# A helical minibinder against peptide deformylase

The starting design is a 70-residue minibinder that lays its third helix against peptide deformylase from Chloroflexota. All structures and binding outcomes here are computed predictions, not experimental measurements.

Target sequence: MAIREIIQPDNPILRQKARRVGNFGKALQELIDDMIETMRAAPGVGLAAPQVAVPQRVIIAEPPEDDEDPLSGKLYILVNPEIVRASKEMEEGVEGCLSIPGWAGLVERHISVTVKGQDRYGKPLRLKAQGYLARILQHEIDHLDGILFIDRITDPEKLWRVPPPGEEGAEVPEQAERVEEARY

Starting design: MNKEEVIEQMKKRLREQGLDEAEEERAVEILERWLERFKGALDERNFYYMANYLYSQVIEYILEERRRRQ

Modelled complex:
Amino acid sequence: MAIREIIQPDNPILRQKARRVGNFGKALQELIDDMIETMRAAPGVGLAAPQVAVPQRVIIAEPPEDDEDPLSGKLYILVNPEIVRASKEMEEGVEGCLSIPGWAGLVERHISVTVKGQDRYGKPLRLKAQGYLARILQHEIDHLDGILFIDRITDPEKLWRVPPPGEEGAEVPEQAERVEEARY
Amino acid sequence: MNKEEVIEQMKKRLREQGLDEAEEERAVEILERWLERFKGALDERNFYYMANYLYSQVIEYILEERRRRQ
Repeated sequence: MAIREIIQPDNPILRQKARRVGNFGKALQELIDDMIETMRAAPGVGLAAPQVAVPQRVIIAEPPEDDEDPLSGKLYILVNPEIVRASKEMEEGVEGCLSIPGWAGLVERHISVTVKGQDRYGKPLRLKAQGYLARILQHEIDHLDGILFIDRITDPEKLWRVPPPGEEGAEVPEQAERVEEARY
Repeated sequence: MNKEEVIEQMKKRLREQGLDEAEEERAVEILERWLERFKGALDERNFYYMANYLYSQVIEYILEERRRRQ
């Protein structure tokens, strides 16, 4: 079990369509364990295998505990995930990506989705998700198709920088204020 | 969860992260400053999403500082 490097968009693996998983043996289990450790150490709320330079259709999601969200506080592991139903209703929400540090933006996602796939041992699973979990799953499944959250943002006012404090010292990110205006 | 509760929840998570005392104090200060700046601008749901992203960013920053000191 090891922390793996999270790659950035200069690595072409992030732009590839990931391959289906057919072997649910030791190598897959080690990949999943490494992904979990890597995500939690970042920390993040989700991770896709391409982000650790493995072009396979494996994602994990772990929405933080929230008493108002019964889907929160649980680790979800999906192999070969596929969205088979999506709500008509969409909702704009803030996203960031471990592979694109220092950037956040407003992305429209379906409020709810149904995802089919397999668990880590290859057993079929079906997951109905809404709210934050639905958002995380759509973000991570996009990674499997080489799609980054920034690809879904066409309005430049809806994408902004959050520079590290060390680079800016005490300065406040101005871009967050501009996005706030665009929200209304 | 209202925004004040989100801020306190994130600070509690950060104090449980296992950073040393000086790192923790600095991380809490940075995170709180960032969260206060976004508080007036985002609705409660998006404030929560932003807070989760900022949490990962402050941890990354502190760990990078640690590496530079070693």

On binder helix 3, Asn46, Tyr49 and Met50 gather around target Val94, while Tyr53 and Gln57 hydrogen bond to the target backbone around Gly102. Binder Tyr55, Ser56 and Ile59 rest against target Pro43. Helix 2 meets the target's C-terminal stretch around Pro165. Every substitution below is in the binder.

## The N-terminal end of helix 3

Trial 1. Taken together, arginine 37 to proline and tyrosine 49 to arginine appear to disfavor predicted binding. The variant cannot be placed reliably. In the baseline, binder Arg37 touches target Val172, and binder Tyr49 lies against target Gly93, Val94, Tyr132 and Arg135. Proline may distort helix 2, and the new arginine may repel target Arg135. The starting design remains the baseline.

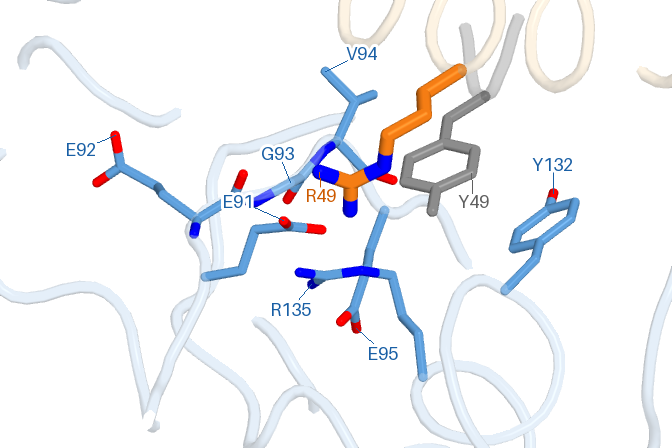
Tyrosine 49 to arginine, overlaid on the earlier pose, with the old side chain gray, the new one orange and target residues including Val94, Tyr132 and Arg135 blue. Each close-up shows one of several predicted models, with close polar atoms joined by dashes; only those that persist from model to model count as bonds in the text.

Trial 2. Here's the takeaway for arginine 33 to asparagine and arginine 45 to lysine: predicted binding improves greatly. Binder position 33 has no persistent contact in either form. Binder Lys45 keeps the salt bridge to target Glu91 without arginine's close approach to target Arg135, although a hydrogen bond to the target Glu92 backbone is absent in this model. Less charge repulsion is a plausible reason, but neither substitution is tested alone. Both carry forward.

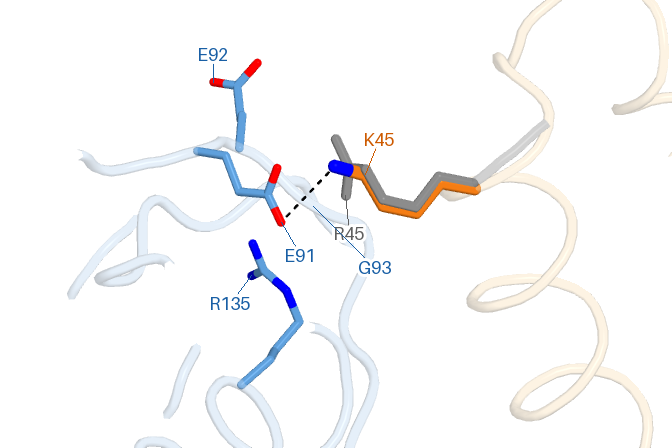
Arginine 45 to lysine beside target Glu91, Glu92 and Arg135.

Trial 3. Note re tyrosine 48 to tryptophan and glutamate 60 to arginine: the pair greatly improves predicted affinity. Binder Trp48 keeps tyrosine's contact with target Tyr132, and its larger ring also reaches target Pro64 and Asp66. Binder Glu60 only grazes target Ala42, whereas its replacement rests on target Pro101. Either gain in packing could contribute, and both substitutions join the baseline.

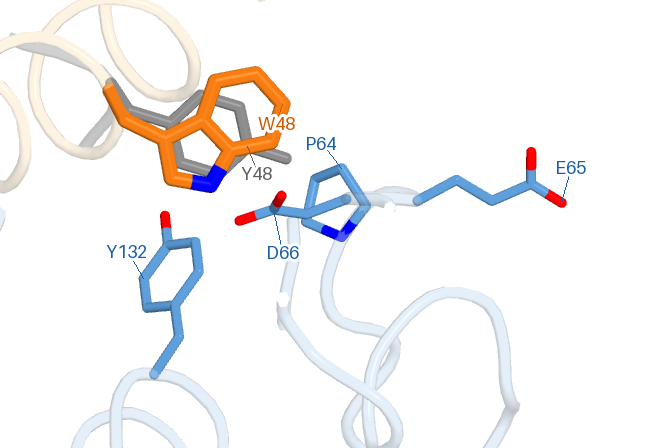
Tyrosine 48 to tryptophan among target Pro64, Asp66 and Tyr132.

## Where helices 2 and 3 meet the target strands

Trial 4. As a set, tyrosine 49 to glutamine, tyrosine 55 to leucine and tyrosine 61 to threonine appear to strongly disfavor predicted binding. No dependable pose emerges. The set removes aromatic rings from the target surfaces at Val94, Pro43 and Pro165 respectively, so lost packing is a likely cause, though it cannot be assigned to one site.

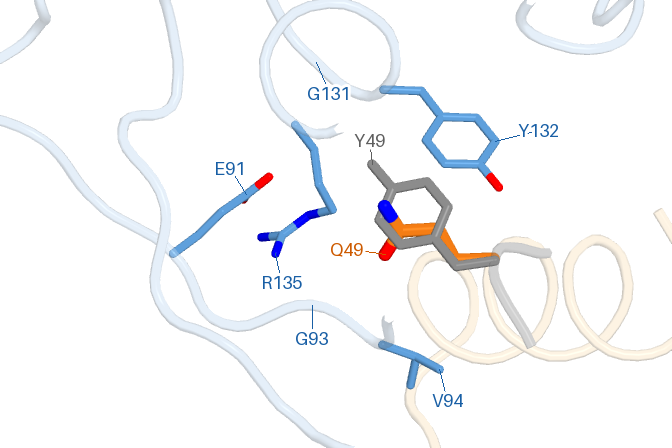
Tyrosine 49 to glutamine, overlaid on the earlier pose near target Val94, Tyr132 and Arg135.

Trial 5. The takeaway for isoleucine 30 to leucine, methionine 50 to phenylalanine and serine 56 to isoleucine: predicted binding deteriorates sharply. The variant's placement is uncertain. In the baseline, binder Ile30 touches target Pro165, binder Met50 fits among target Val94, Ala104 and Trp160, and binder Ser56 hydrogen bonds to the target Pro43 backbone. Bulkier groups at positions 50 and 56 may crowd the interface, and isoleucine has no hydroxyl to offer.

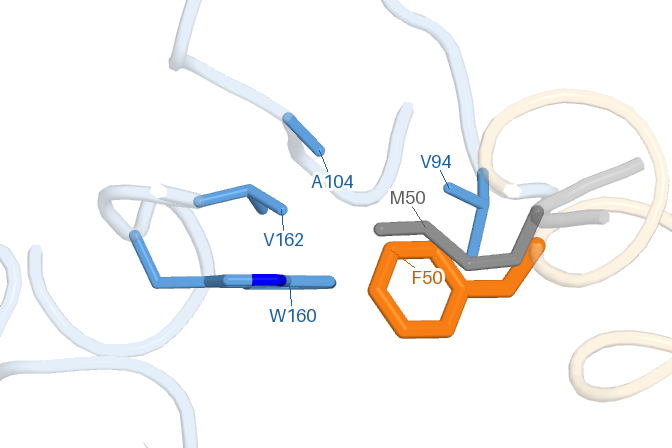
Methionine 50 to phenylalanine among target Val94, Ala104, Trp160 and Val162.

Trial 6. Note re tryptophan 34 to tyrosine and glutamine 57 to methionine: the pair leaves predicted affinity about as is. Binder Tyr34 stays on target Pro165 and trades packing on target Val162 for a hydrogen bond to the target Pro163 backbone. Binder Met57 picks up target Val162 but lacks glutamine's bond to target Gly102. Binder Tyr53 also loses packing on target Trp103 and Ala104. Gains and losses may cancel, and neither substitution is kept.

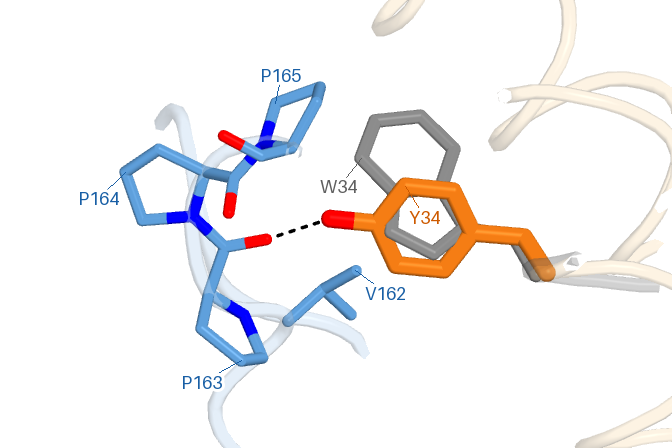
Tryptophan 34 to tyrosine along target Val162 through Pro165.

Trial 7. Taken together, phenylalanine 38 to tyrosine and tyrosine 49 to glutamine appear to strongly disfavor modelled binding. Binder Tyr38 only brushes target Trp160, where phenylalanine makes steady contact. Binder Gln49 gains a hydrogen bond to the target Val94 backbone but no longer reaches target Arg135, and binder Asn46 loses its own bond to that backbone. Glutamine may be displacing its neighbor while covering less surface than the ring.

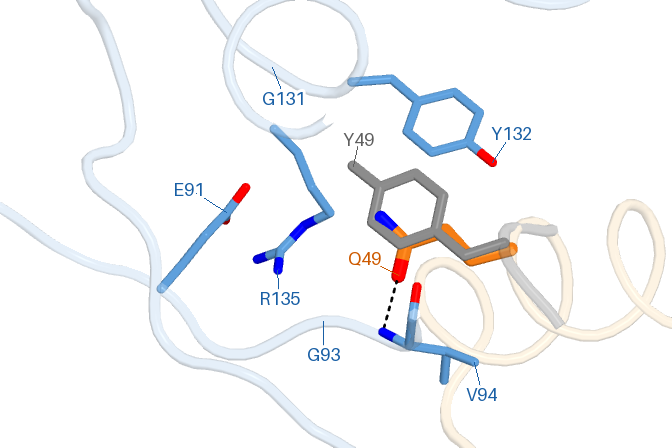
Tyrosine 49 to glutamine beside target Gly93, Val94, Tyr132 and Arg135.

Trial 8. Here's the takeaway for tryptophan 34 to tyrosine and methionine 50 to phenylalanine: predicted binding deteriorates. Binder Tyr34 merely skims target Pro163, giving up tryptophan's packing. Binder Phe50 keeps target Val94 but exchanges target Ala104 and Trp160 for Val162, and binder Phe38 also leaves target Trp160. A rigid ring may fit here less well than flexible methionine.

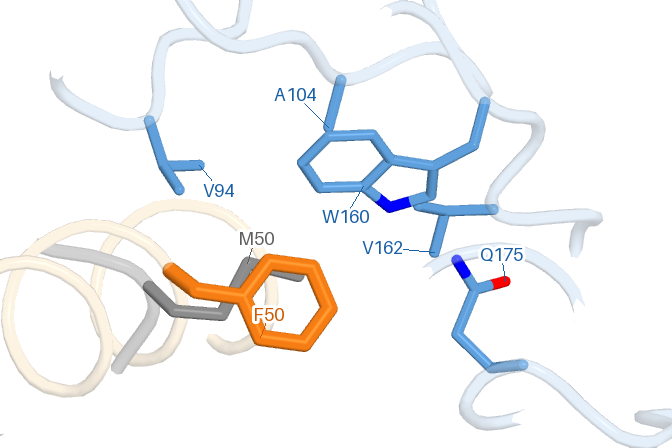
Methionine 50 to phenylalanine with target Val94, Ala104, Trp160 and Val162.

## Helix 3 along the target backbone

Trial 9. Note re tyrosine 53 to phenylalanine and tyrosine 61 to histidine: the pair greatly weakens predicted affinity. Binder His61 preserves the contact with target Pro165. Binder Phe53 retains much of tyrosine's packing but loses target Cys97 and the hydrogen bonds to the target backbone at Ile100, Gly102 and Trp103. The missing hydroxyl at position 53 is the likelier cause, though it is not isolated.

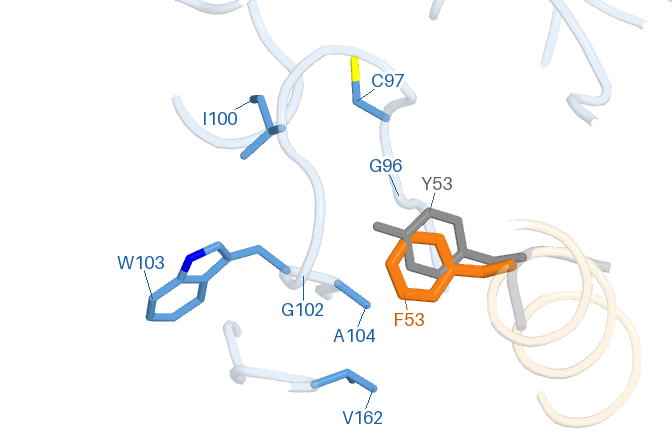
Tyrosine 53 to phenylalanine among target Gly96, Cys97, Ile100, Gly102 and Trp103.

Trial 10. In combination, tyrosine 49 to aspartate and methionine 50 to tryptophan appear to strongly disfavor computed binding. Both original side chains cover target Val94, and the variant finds no reliable placement. Aspartate would put a short, charged group where a ring lies, and tryptophan may be too large for methionine's space.

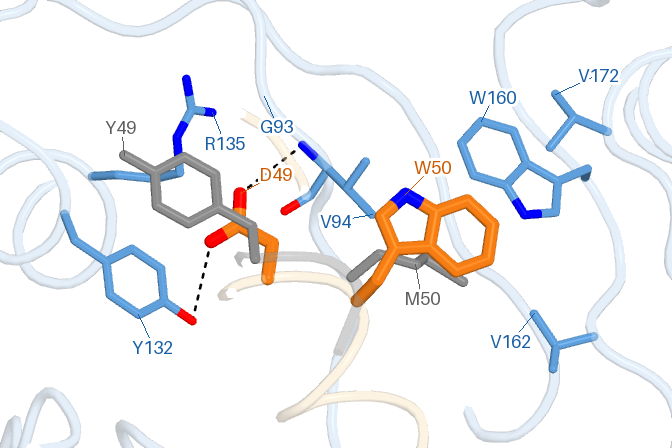
Tyrosine 49 to aspartate and methionine 50 to tryptophan near target Val94, Tyr132, Arg135 and Trp160.

Trial 11. The takeaway for asparagine 46 to serine and tyrosine 61 to arginine: predicted binding falls steeply. The pose is too uncertain to read new contacts. Serine may be too short to reproduce asparagine's hydrogen bond to the target Val94 backbone, while arginine removes the aromatic face resting on target Pro165.

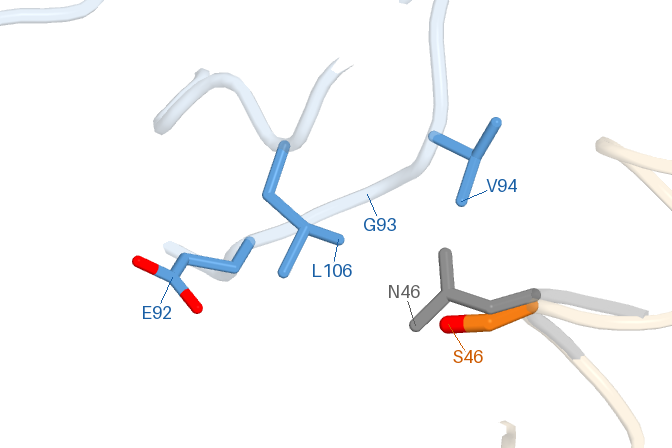
Asparagine 46 to serine, overlaid on the earlier pose beside target Gly93 and Val94.

Trial 12. Note re asparagine 46 to leucine, tyrosine 53 to glutamine and isoleucine 59 to leucine: the set greatly weakens expected affinity. No trustworthy complex results. A leucine side chain at position 46 cannot hydrogen bond to target Val94, and glutamine lacks the ring that lies on target Gly96 and Trp103. These changes seem more disruptive than the altered branching at position 59, beside target Pro43.

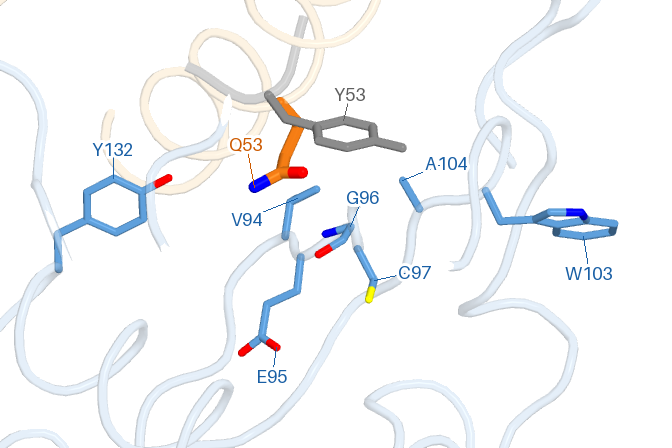
Tyrosine 53 to glutamine near target Gly96, Cys97, Trp103 and Ala104.

Trial 13. Taken together, arginine 13 to asparagine and glutamine 57 to alanine appear to strongly disfavor predicted binding. Position 13 loses a faint contact with target Pro64, and position 57 loses its bond to target Gly102. The binder shifts, and its Trp48 leaves target Asp66. Since trial 6 tolerates losing the same bond with methionine, side-chain length at position 57 or the loss of binder Arg13 may matter more.

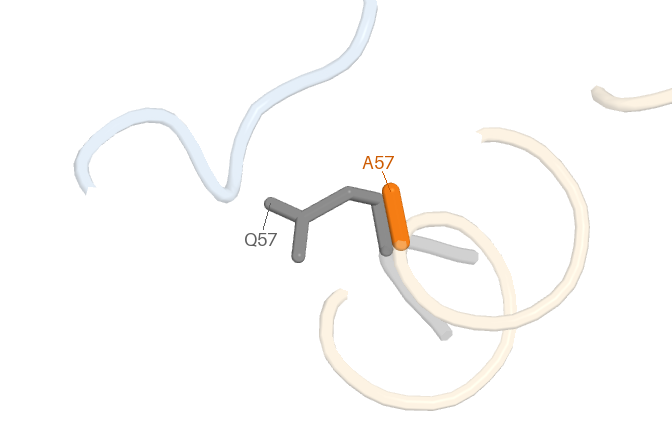
Glutamine 57 to alanine, with the old binder overlaid on the new pose.

Trial 14. Here's the takeaway for methionine 1 to phenylalanine and asparagine 46 to glutamate: modelled binding deteriorates sharply. The variant has no well-defined pose. Binder Met1 bonds to target Glu68 through backbone, which phenylalanine could in principle preserve. Glutamate is more suspect, because it lacks asparagine's hydrogen bond donor and brings negative charge toward target Glu91 and Glu92. The baseline is still the design from trial 3.

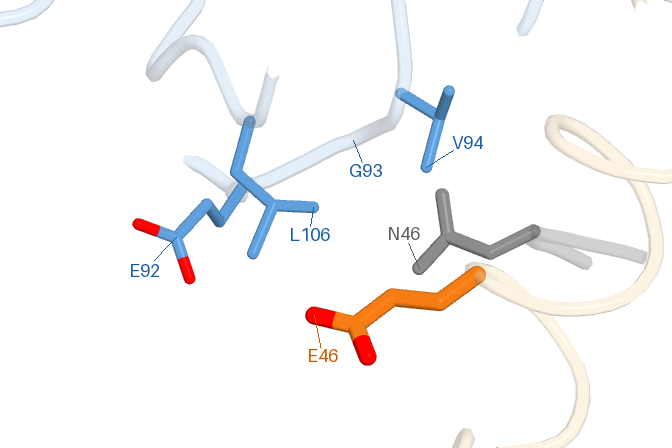
Asparagine 46 to glutamate beside target Glu92, Gly93, Val94 and Leu106.

## Helix 2 and the target's C-terminal stretch

Trial 15. Note re tryptophan 34 to tyrosine, phenylalanine 38 to tyrosine and tyrosine 55 to leucine: the set improves predicted affinity. Binder Tyr34 keeps tryptophan's packing on target Val162 and Pro165, adds target Glu168 and hydrogen bonds to the target Pro163 backbone. Binder Tyr38 and Leu55 retain target Trp160 and Pro43 respectively. Binder Arg13 and Gln17 settle onto target Pro64 and Pro43, although binder Ser56 loses its hydrogen bond.

All three substitutions carry forward. Each also occurs in an earlier neutral or unfavorable trial, which suggests that its companions there either mask its effect or change how it sits.

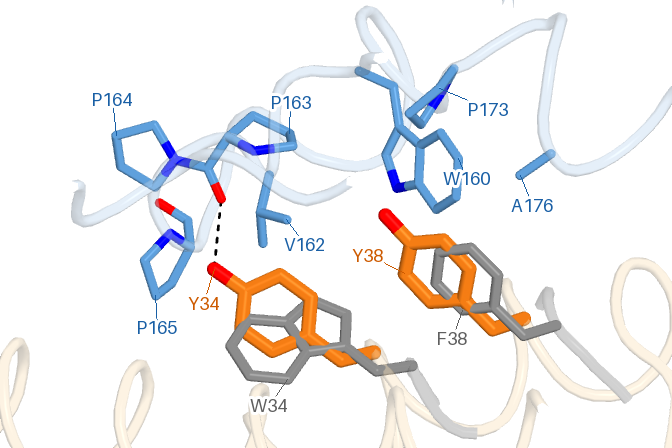
Tryptophan 34 to tyrosine and phenylalanine 38 to tyrosine along target Trp160, Val162, Pro163 and Pro165.

Trial 16. As a set, glycine 40 to leucine, alanine 41 to aspartate and serine 56 to aspartate appear to strongly disfavor predicted binding. From positions with no lasting contact before, binder Leu40 reaches target Trp103 and binder Asp41 grazes target Arg161. However, binder Asp56 leaves target Pro43, the pose moves, and hydrogen bonds to target Glu65 and Glu68 disappear. A charge may be poorly tolerated against the nonpolar proline ring.

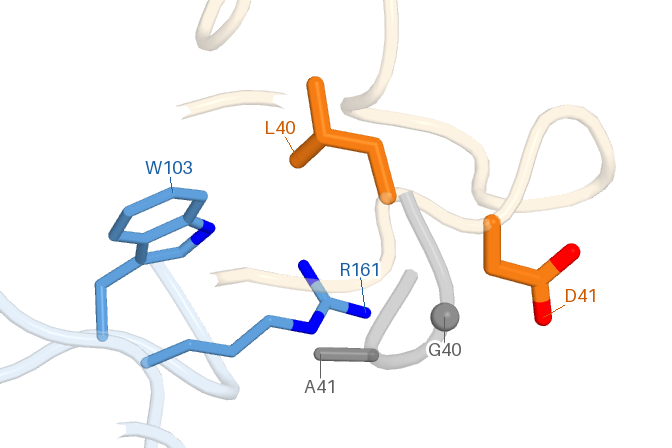
Glycine 40 to leucine and alanine 41 to aspartate near target Trp103 and Arg161, with the old binder overlaid on the new pose.

Trial 17. The takeaway for arginine 37 to leucine and asparagine 52 to glutamine: predicted binding deteriorates greatly. In this baseline, binder Arg37 hydrogen bonds to the target backbone at Glu168 and Gly169. Leucine cannot do so and rests on target Val172 instead. Binder Gln52 keeps target Pro64 but loses target Val45, and the bonds to target Glu65 and Glu68 again vanish. New contacts elsewhere apparently do not compensate.

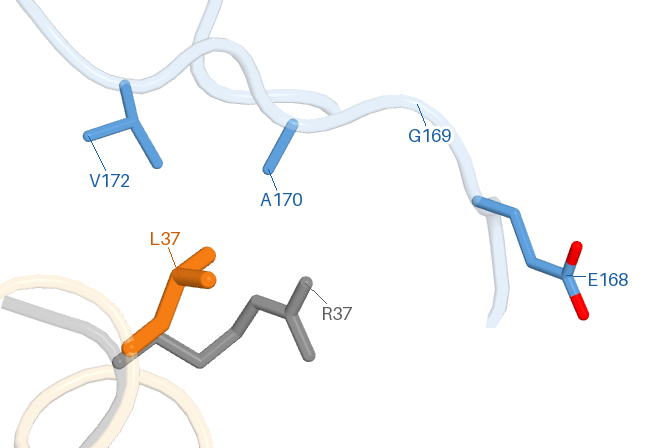
Arginine 37 to leucine beside target Glu168, Gly169 and Val172.

Trial 18. Note re isoleucine 30 to lysine and arginine 60 to lysine: the pair greatly weakens predicted affinity. The positions still touch target Pro165 and Pro101 respectively, so their own contacts do not explain the drop. Binder Arg37 and Tyr38 lose packing on target Glu168 and Trp160, which may reflect a disturbed helix 2. Neither substitution is kept.

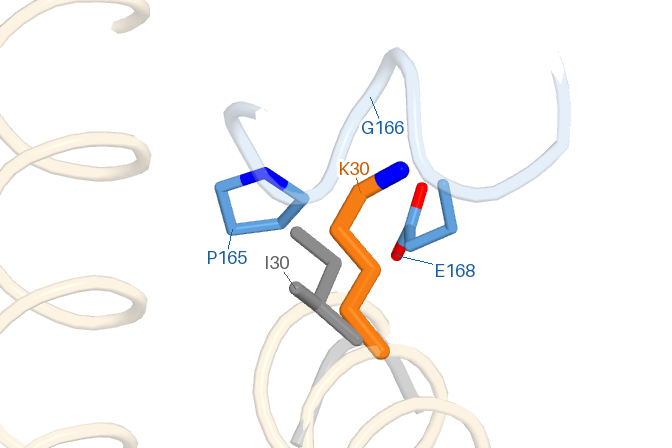
Isoleucine 30 to lysine near target Pro165, Gly166 and Glu168.

## The whole interface

The best design comes from trial 15 and is predicted to bind far better than the start. Its substituted residues are Asn33, Tyr34, Tyr38, Lys45, Trp48, Leu55 and Arg60.

Final design: MNKEEVIEQMKKRLREQGLDEAEEERAVEILENYLERYKGALDEKNFWYMANYLLSQVIRYILEERRRRQ

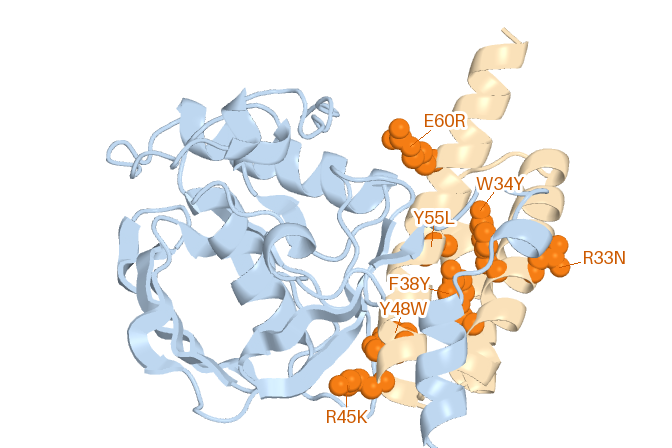
The final complex, with the target pale blue, the binder pale orange and side chains that differ from the start as orange spheres.

The predictions favor a binder whose third helix combines close packing with hydrogen bonds to the target backbone. Because every trial changes several residues, preferences at single positions are inferences. The core appears to want a short amide at binder position 46, a tyrosine at 49 and a flexible methionine at 50, all around target Val94. It also favors a tyrosine at 53, whose hydroxyl can reach the target loop around Gly102.

Around that core, the favored binder has lysine at 45 beside target Glu91, a broad aromatic at 48 spanning target Pro64 and Tyr132, a small serine at 56 and arginine at 60. Leucine suffices at 55. On helix 2, the predictions favor a nonpolar residue at 30, aromatics at 34 and 38, and an arginine at 37 that bonds to the target backbone.

The predictions argue against designs that put acidic residues at binder positions 46, 49 or 56, bulky rings at 50, proline or leucine at 37, or alanine at 57, and against those that remove the ring at 49 or the hydroxyl at 53.